# Side-chain substitutions in a minibinder for HPr

The target was the phosphocarrier protein HPr from Bacilli.

Target sequence: MKKMYKITSTEGIHARPAALLVTAVTPFQSDIKLTYEEKSVNLKSIMGVMSLGVKPGSVVEISADGPDVATLFQTITEVMLSKAIGEEWQEG

Starting binder sequence: PTRLERARNDVGDAIFTLIRLHRFYRAALRQGADSPRIRARLRMLEADIAIARVPYRRAKRNLRRVERFDAAGGRDDDQ

Co-folded model of the target and the binder:
């Protein structure tokens, strides 16, 4: 399963937004990747997420595979919105 | 923000990251190391903690440098 998100945080995905996303997804069993500018990292690693250097206004892809992907993406979208990190994005 | 404020914020961010990583590590330990999945997570967290110490040490050194400069009367950012 894959979804795109536009990053609305004015600082991009720095320490605090990274920690919030990682906290939200850590209980899920799915393998989760965050992709930005052709580089992918494990979304359960705070240091991995921060290493991407995601800028404000950028679009990122989250992809996951596992038994709980539907609930996982619902949770990711809710955290993105409620913490003002980003919003679901569709091209076109 | 002033140079001093930026240096303080950098240290604060690094401390926050280390605190969150240690909380994740302790939570994974409570789940039990019998699971290969949990053992893999513990190794990942140990690696992240080790990596996170580098920017923490750098930010601390930079803060001390900026504090010495500020104490010597170099307040470029105040005006």
């Amino acid at each position: 399963m894959k979804k795109m998100y536009k990053i609305t945080s004015t600082e991009g995905i720095h320490a605090r937004p990274a920690a919030l996303l990682v906290t939200a997804v850590t209980p899920f069993q799915s393998d989760i990747k965050l992709t930005y500018e052709e580089k992918s990292v494990n979304l359960k690693s705070i240091m991995g997420v921060m290493s991407l250097g995601v800028k404000p206004g950028s679009v990122v892809e989250i992809s996951a595979d596992g038994p709980d992907v539907a609930t996982l993406f619902q949770t990711i979208t809710e955290v993105m919105l409620s913490k003002a990190i980003g919003e679901e994005w569709q091209e076109g | 923000p002033t140079r001093l404020e930026r240096a303080r914020n950098d240290v604060g961010d690094a401390i926050f990251t280390l605190i969150r990583l240690h909380r994740f590590y302790r939570a994974a330990l409570r789940q039990g190391a019998d699971s290969p999945r949990i053992r893999a997570r513990l190794r990942m967290l140990e690696a992240d903690i080790a990596i996170a110490r580098v920017p923490y040490r750098r930010a601390k050194r930079n803060l001390r440098r900026v504090e010495r400069f500020d104490a010597a009367g170099g307040r470029d950012d105040d005006q």

Every structure and binding outcome described here came from computation, not from experiment.

## Helix 2 and the target's Lys44–Met47 segment

The first design carried M44T in binder helix 2, and predicted binding was greatly reduced from that of the starting sequence, the initial baseline. Binder Met44 had rested against the target's loop residues Lys44 and Ser45. With threonine, the model found no reliable binding arrangement, perhaps because the short, branched side chain could not reach that loop.

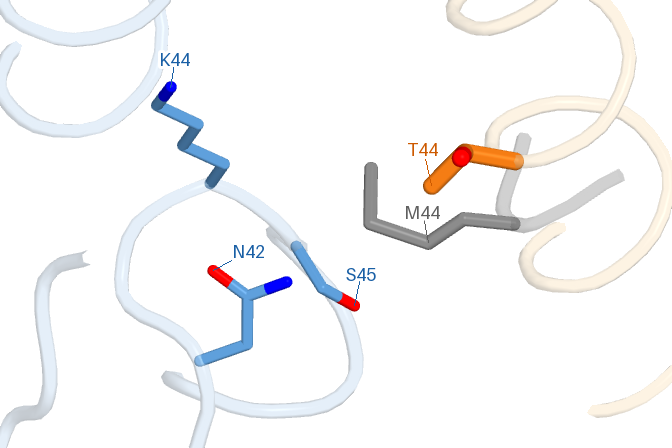
M44T near target Asn42, Lys44 and Ser45, with the old side chain in gray, the new one in orange and target residues in blue. These views use one predicted model apiece and draw its polar contacts as dashes; the description keeps to bonds found in a majority of the models.

A design combining F24Q, M44Q and D48M was far inferior by the score. In the baseline, binder Phe24 lay against target Val22, Thr23 and Ile46, while binder Asp48 hydrogen-bonded to target Ser45 and the Ile46 backbone. Two hydrophobic side chains became polar and an acidic one became hydrophobic, so the loss could not be assigned to any one substitution.

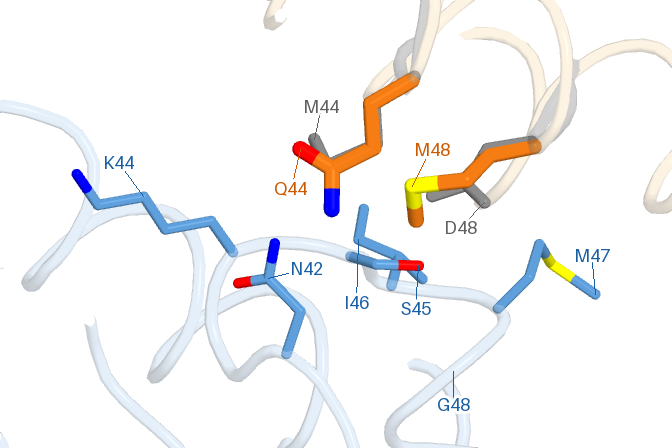
D48M and M44Q overlaid on the baseline pose, beside target Lys44, Ser45, Ile46 and Met47.

With A52Q, the binder was much less likely to bind, by the model. The methyl group of binder Ala52 had touched target Met47. The new complex was uncertain, but glutamine may have been too large or too polar for that spot.

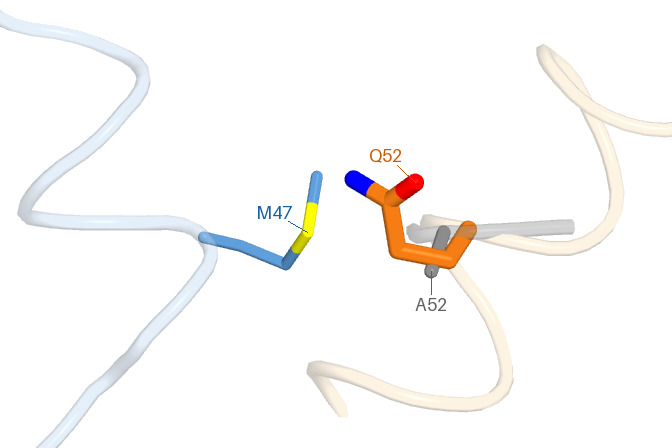
A52Q overlaid on the baseline pose, beside target Met47.

## Position 24 on helix 1

F24Y sharply reduced predicted binding. Tyrosine adds only a hydroxyl to the ring that had met target Val22, Thr23 and Ile46, yet the binder could no longer be placed reliably. The site may have lacked room or a hydrogen-bond partner for that group.

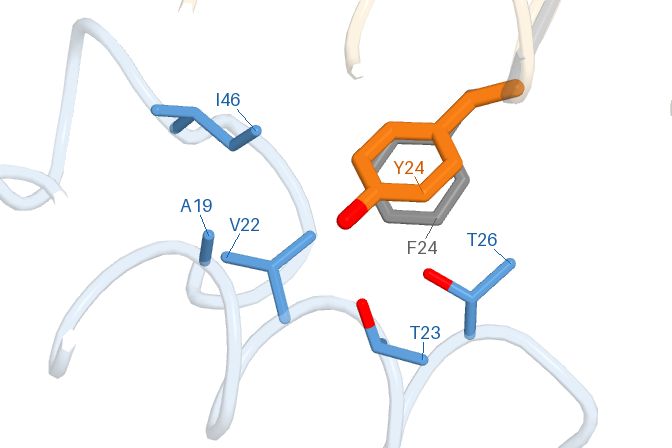
F24Y on the baseline pose, among target Ala19, Val22, Thr23, Thr26 and Ile46.

The F24H design was far inferior by the score. Histidine kept a flat ring, but a smaller and more polar one, which probably matched target Val22 and Ile46 poorly. Its own contacts could not be established.

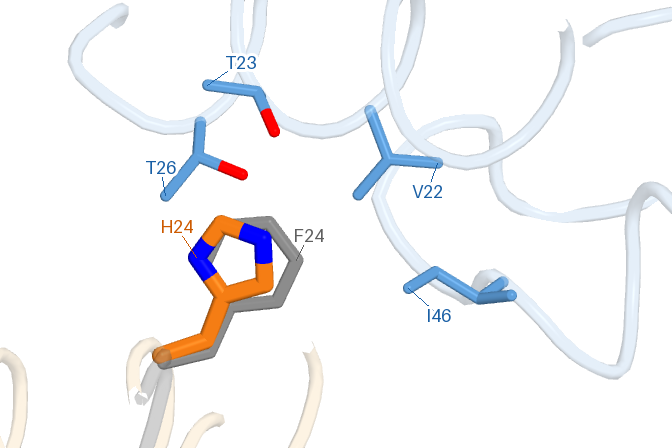
F24H on the baseline pose, near target Val22, Thr23, Thr26 and Ile46.

F24K made the binder much less likely to bind, by the model. A flexible, charged chain replaced the ring, and no dependable complex emerged. Every replacement tried at position 24 added polarity, suggesting that this target patch preferred a fully nonpolar partner.

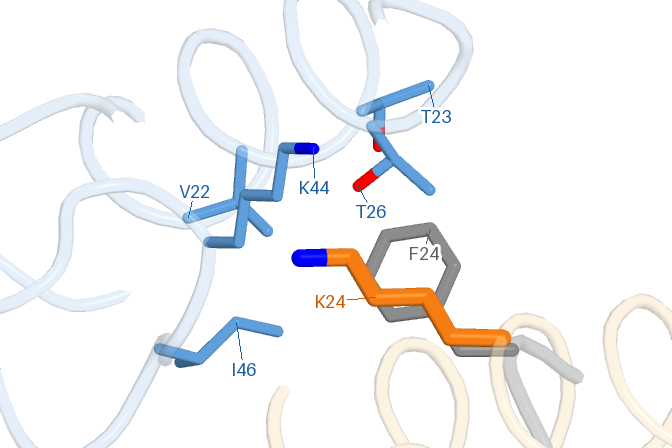
F24K on the baseline pose, near target Val22, Thr23, Thr26, Lys44 and Ile46.

## The length of helix 2 and position 17

T17Y, D48Y and A52M were introduced together, and predicted binding was greatly reduced. Binder Thr17, on helix 1, had only grazed target Ala15, Ile46, Met47 and Met50, while binder Asp48 and Ala52 both leaned on target Met47. Three larger side chains may have crowded this region, though losing the aspartate's hydrogen bonds could also explain the result.

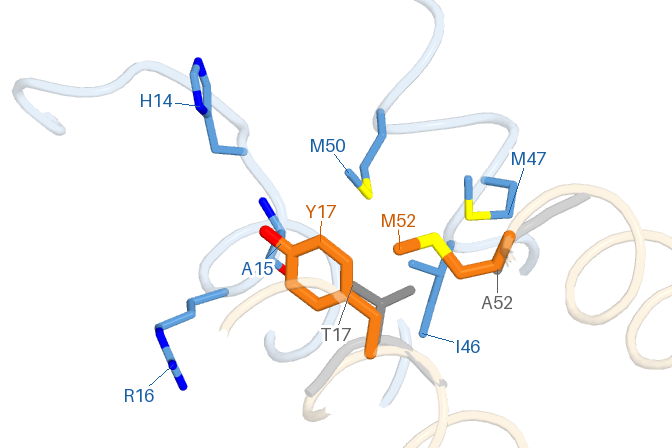
T17Y and A52M on the baseline pose, with target Ala15, Ile46, Met47 and Met50.

On its own, D48Q was far inferior by the score. The binder's aspartate had hydrogen-bonded to target Ser45 and the backbone of Ile46, where a target helix begins. Exposed backbone NH groups at a helix start generally favor a negative charge, and the longer, neutral glutamine was probably a poor substitute.

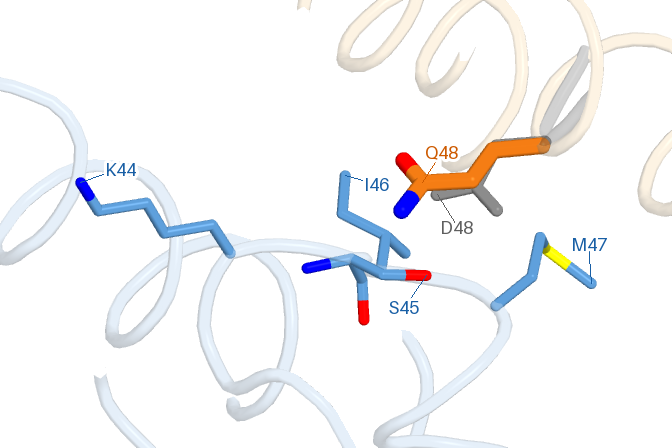
D48Q on the baseline pose, facing target Lys44, Ser45, Ile46 and Met47.

R41Q left the binder much less likely to bind, by the model. Binder Arg41 had formed a hydrogen bond to target Thr26. Glutamine may have been too short to reach this residue, although the modelled complex was too uncertain to tell.

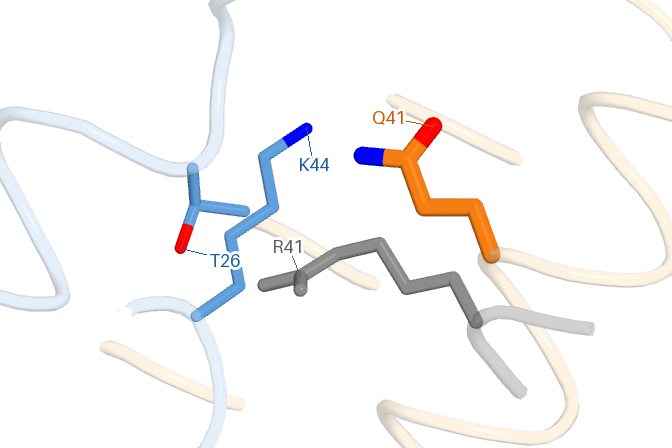
R41Q near target Thr26 and Lys44.

P55Y improved predicted binding. Binder Pro55 had made no consistent contact, whereas tyrosine brushed target His14, and binder Asp48 gained a hydrogen bond to the target's Met47 backbone. Because proline disrupts helices, its removal may have let helix 2 settle better against the target. This design became the baseline.

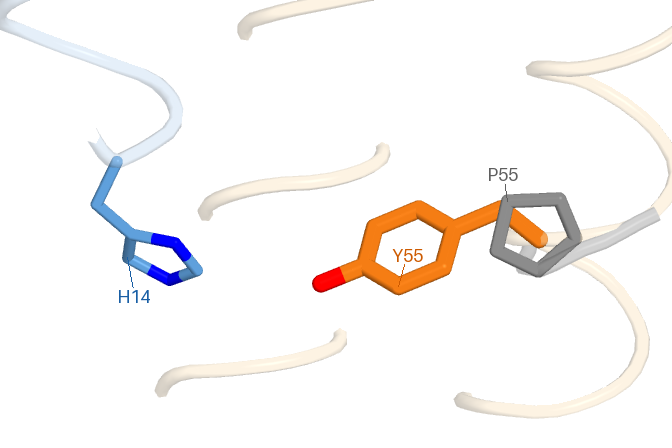
P55Y beside target His14.

Added to that baseline, M44Q was inferior by the score. Glutamine stayed against target Ser45 but gave up methionine's contact with target Lys44, and binder Asp48 lost its new hydrogen bond. Together with the threonine result, this suggested that binder position 44 needed both length and nonpolar character.

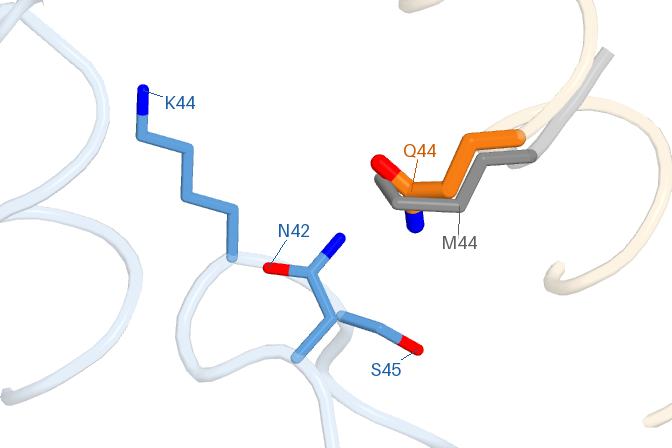
M44Q near target Asn42, Lys44 and Ser45.

## Helix 1 and the target's Ala15, Arg16 and Ile46

With L21Y, predicted binding was greatly reduced. Binder Leu21 had nestled against target Ile46, a pairing of two aliphatic side chains. Tyrosine gave no trustworthy structure, possibly because its rigid ring and hydroxyl did not fit the same space.

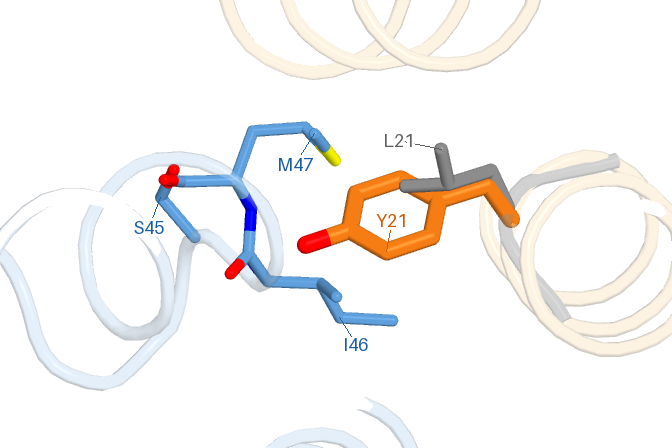
L21Y on the baseline pose, beside target Ser45, Ile46 and Met47.

The D13L design was much less likely to bind, by the model. In the baseline, binder Asp13 touched target Ala15 and formed a salt bridge with target Arg16. Leucine is similarly branched but uncharged, so the missing ion pair was the likely cause.

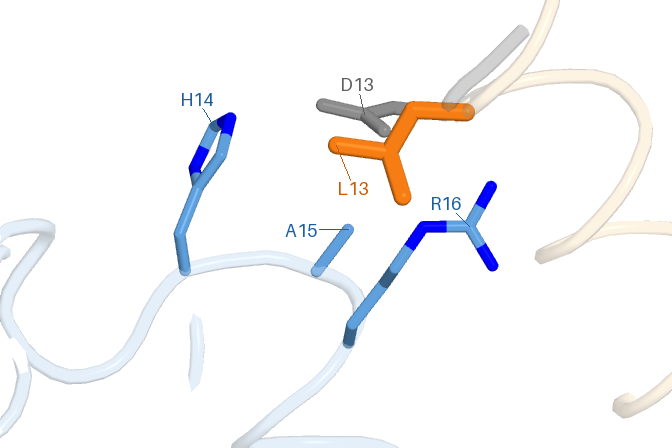
D13L on the baseline pose, near target His14, Ala15 and Arg16.

T17V was superior by the score and joined P55Y in the baseline. Where threonine had made only glancing contacts, binder Val17 sat firmly against target Ala15 and Ile46. Valine has nearly the same shape, with a methyl in place of the hydroxyl, which probably suited these nonpolar neighbors without crowding them.

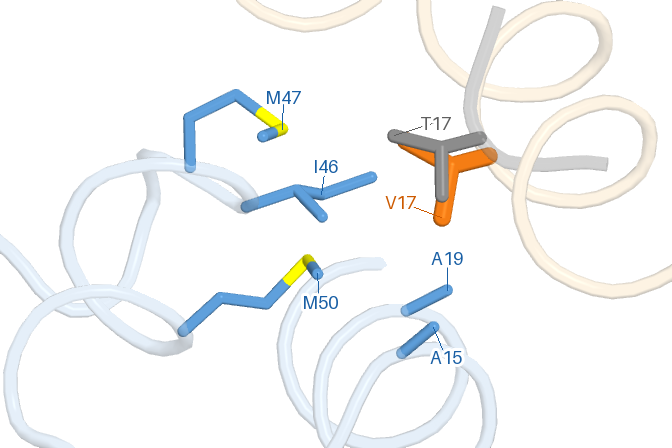
T17V among target Ala15, Ala19, Ile46, Met47 and Met50.

## The center and rim of the interface

I51G made the binder more likely to bind, by the model. Binder Ile51, on helix 2, had pressed against target Met47, which glycine scarcely reached. However, binder Tyr55 gained a hydrogen bond to target His14 and a close contact with target Ala15. Removing bulk may have let the tyrosine, one helical turn away, approach the target. The substitution was carried forward.

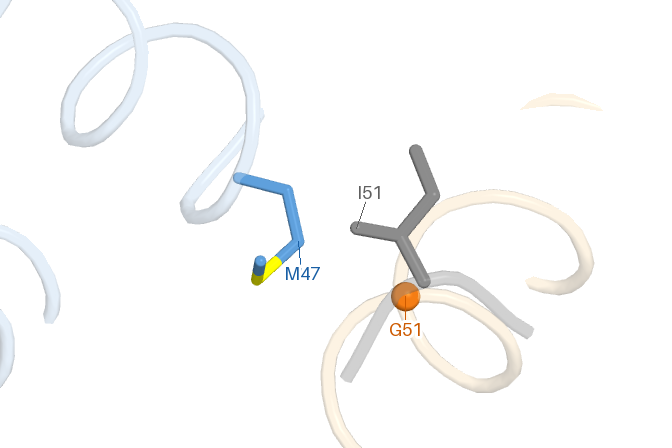
I51G beside target Met47.

The next design combined N9R, R20T and R41Y, and predicted binding was improved. On helix 1, binder Asn9 had lacked a steady partner, whereas Arg9 formed a salt bridge with target Glu11. Binder Arg20 had skimmed target Ala19, Thr23 and Ile46, and the compact Thr20 settled against Ile46. On helix 2, binder Arg41 by then only brushed target Thr26 and Lys44, and Tyr41 kept a light touch on Thr26. The added charge pair and closer packing may both have helped, but no substitution was tested alone. All three were kept.

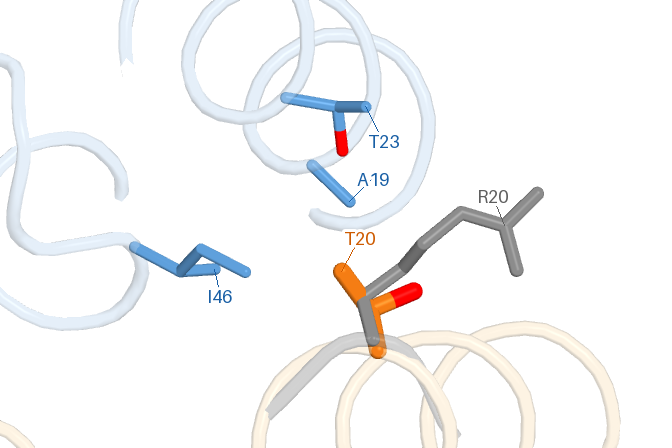
R20T near target Ala19, Thr23 and Ile46.

## The whole interface

The best design carried N9R, T17V, R20T, R41Y, I51G and P55Y. It was far superior to the start by the score, and its interface was predicted with confidence.

Final binder sequence: PTRLERARRDVGDAIFVLITLHRFYRAALRQGADSPRIRAYLRMLEADIAGARVYYRRAKRNLRRVERFDAAGGRDDDQ

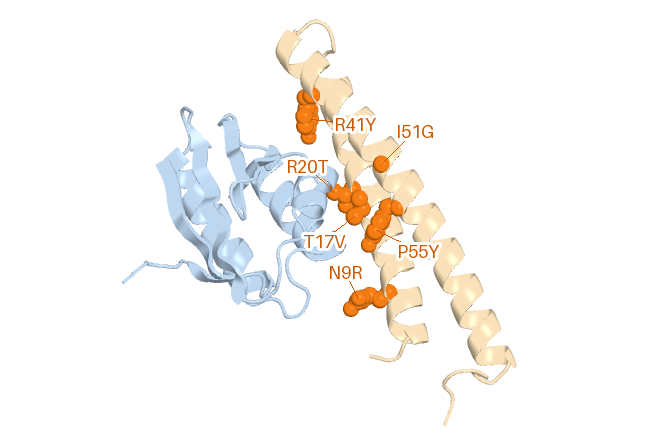
The final complex, with the target in pale blue, the binder in pale orange and side chains that differ from the start as orange spheres.

On binder helix 1, the predictions favored a largely nonpolar face: Val17, Thr20 and Leu21 around target Ile46, and Phe24 against target Val22, Thr23 and Thr26. Binder Phe16, which was never varied, covered target Arg16, Ala19 and Leu20. Complementary charges bordered this face, with binder Asp13 paired to target Arg16 and binder Arg9 to target Glu11.

On binder helix 2, they favored a short, acidic Asp48 to hydrogen-bond with target Ser45 and the Ile46 and Met47 backbone, and a long, nonpolar Met44 against the adjoining target loop. They also preferred little bulk at binder positions 51 and 52, with Tyr55 lying on target Ala15 and Met50.

The changes to avoid, by the model, were added polarity at binder positions 24 and 44, loss of the carboxylate at 13 or 48, larger polar side chains at 21 and 52, and glutamine at 41.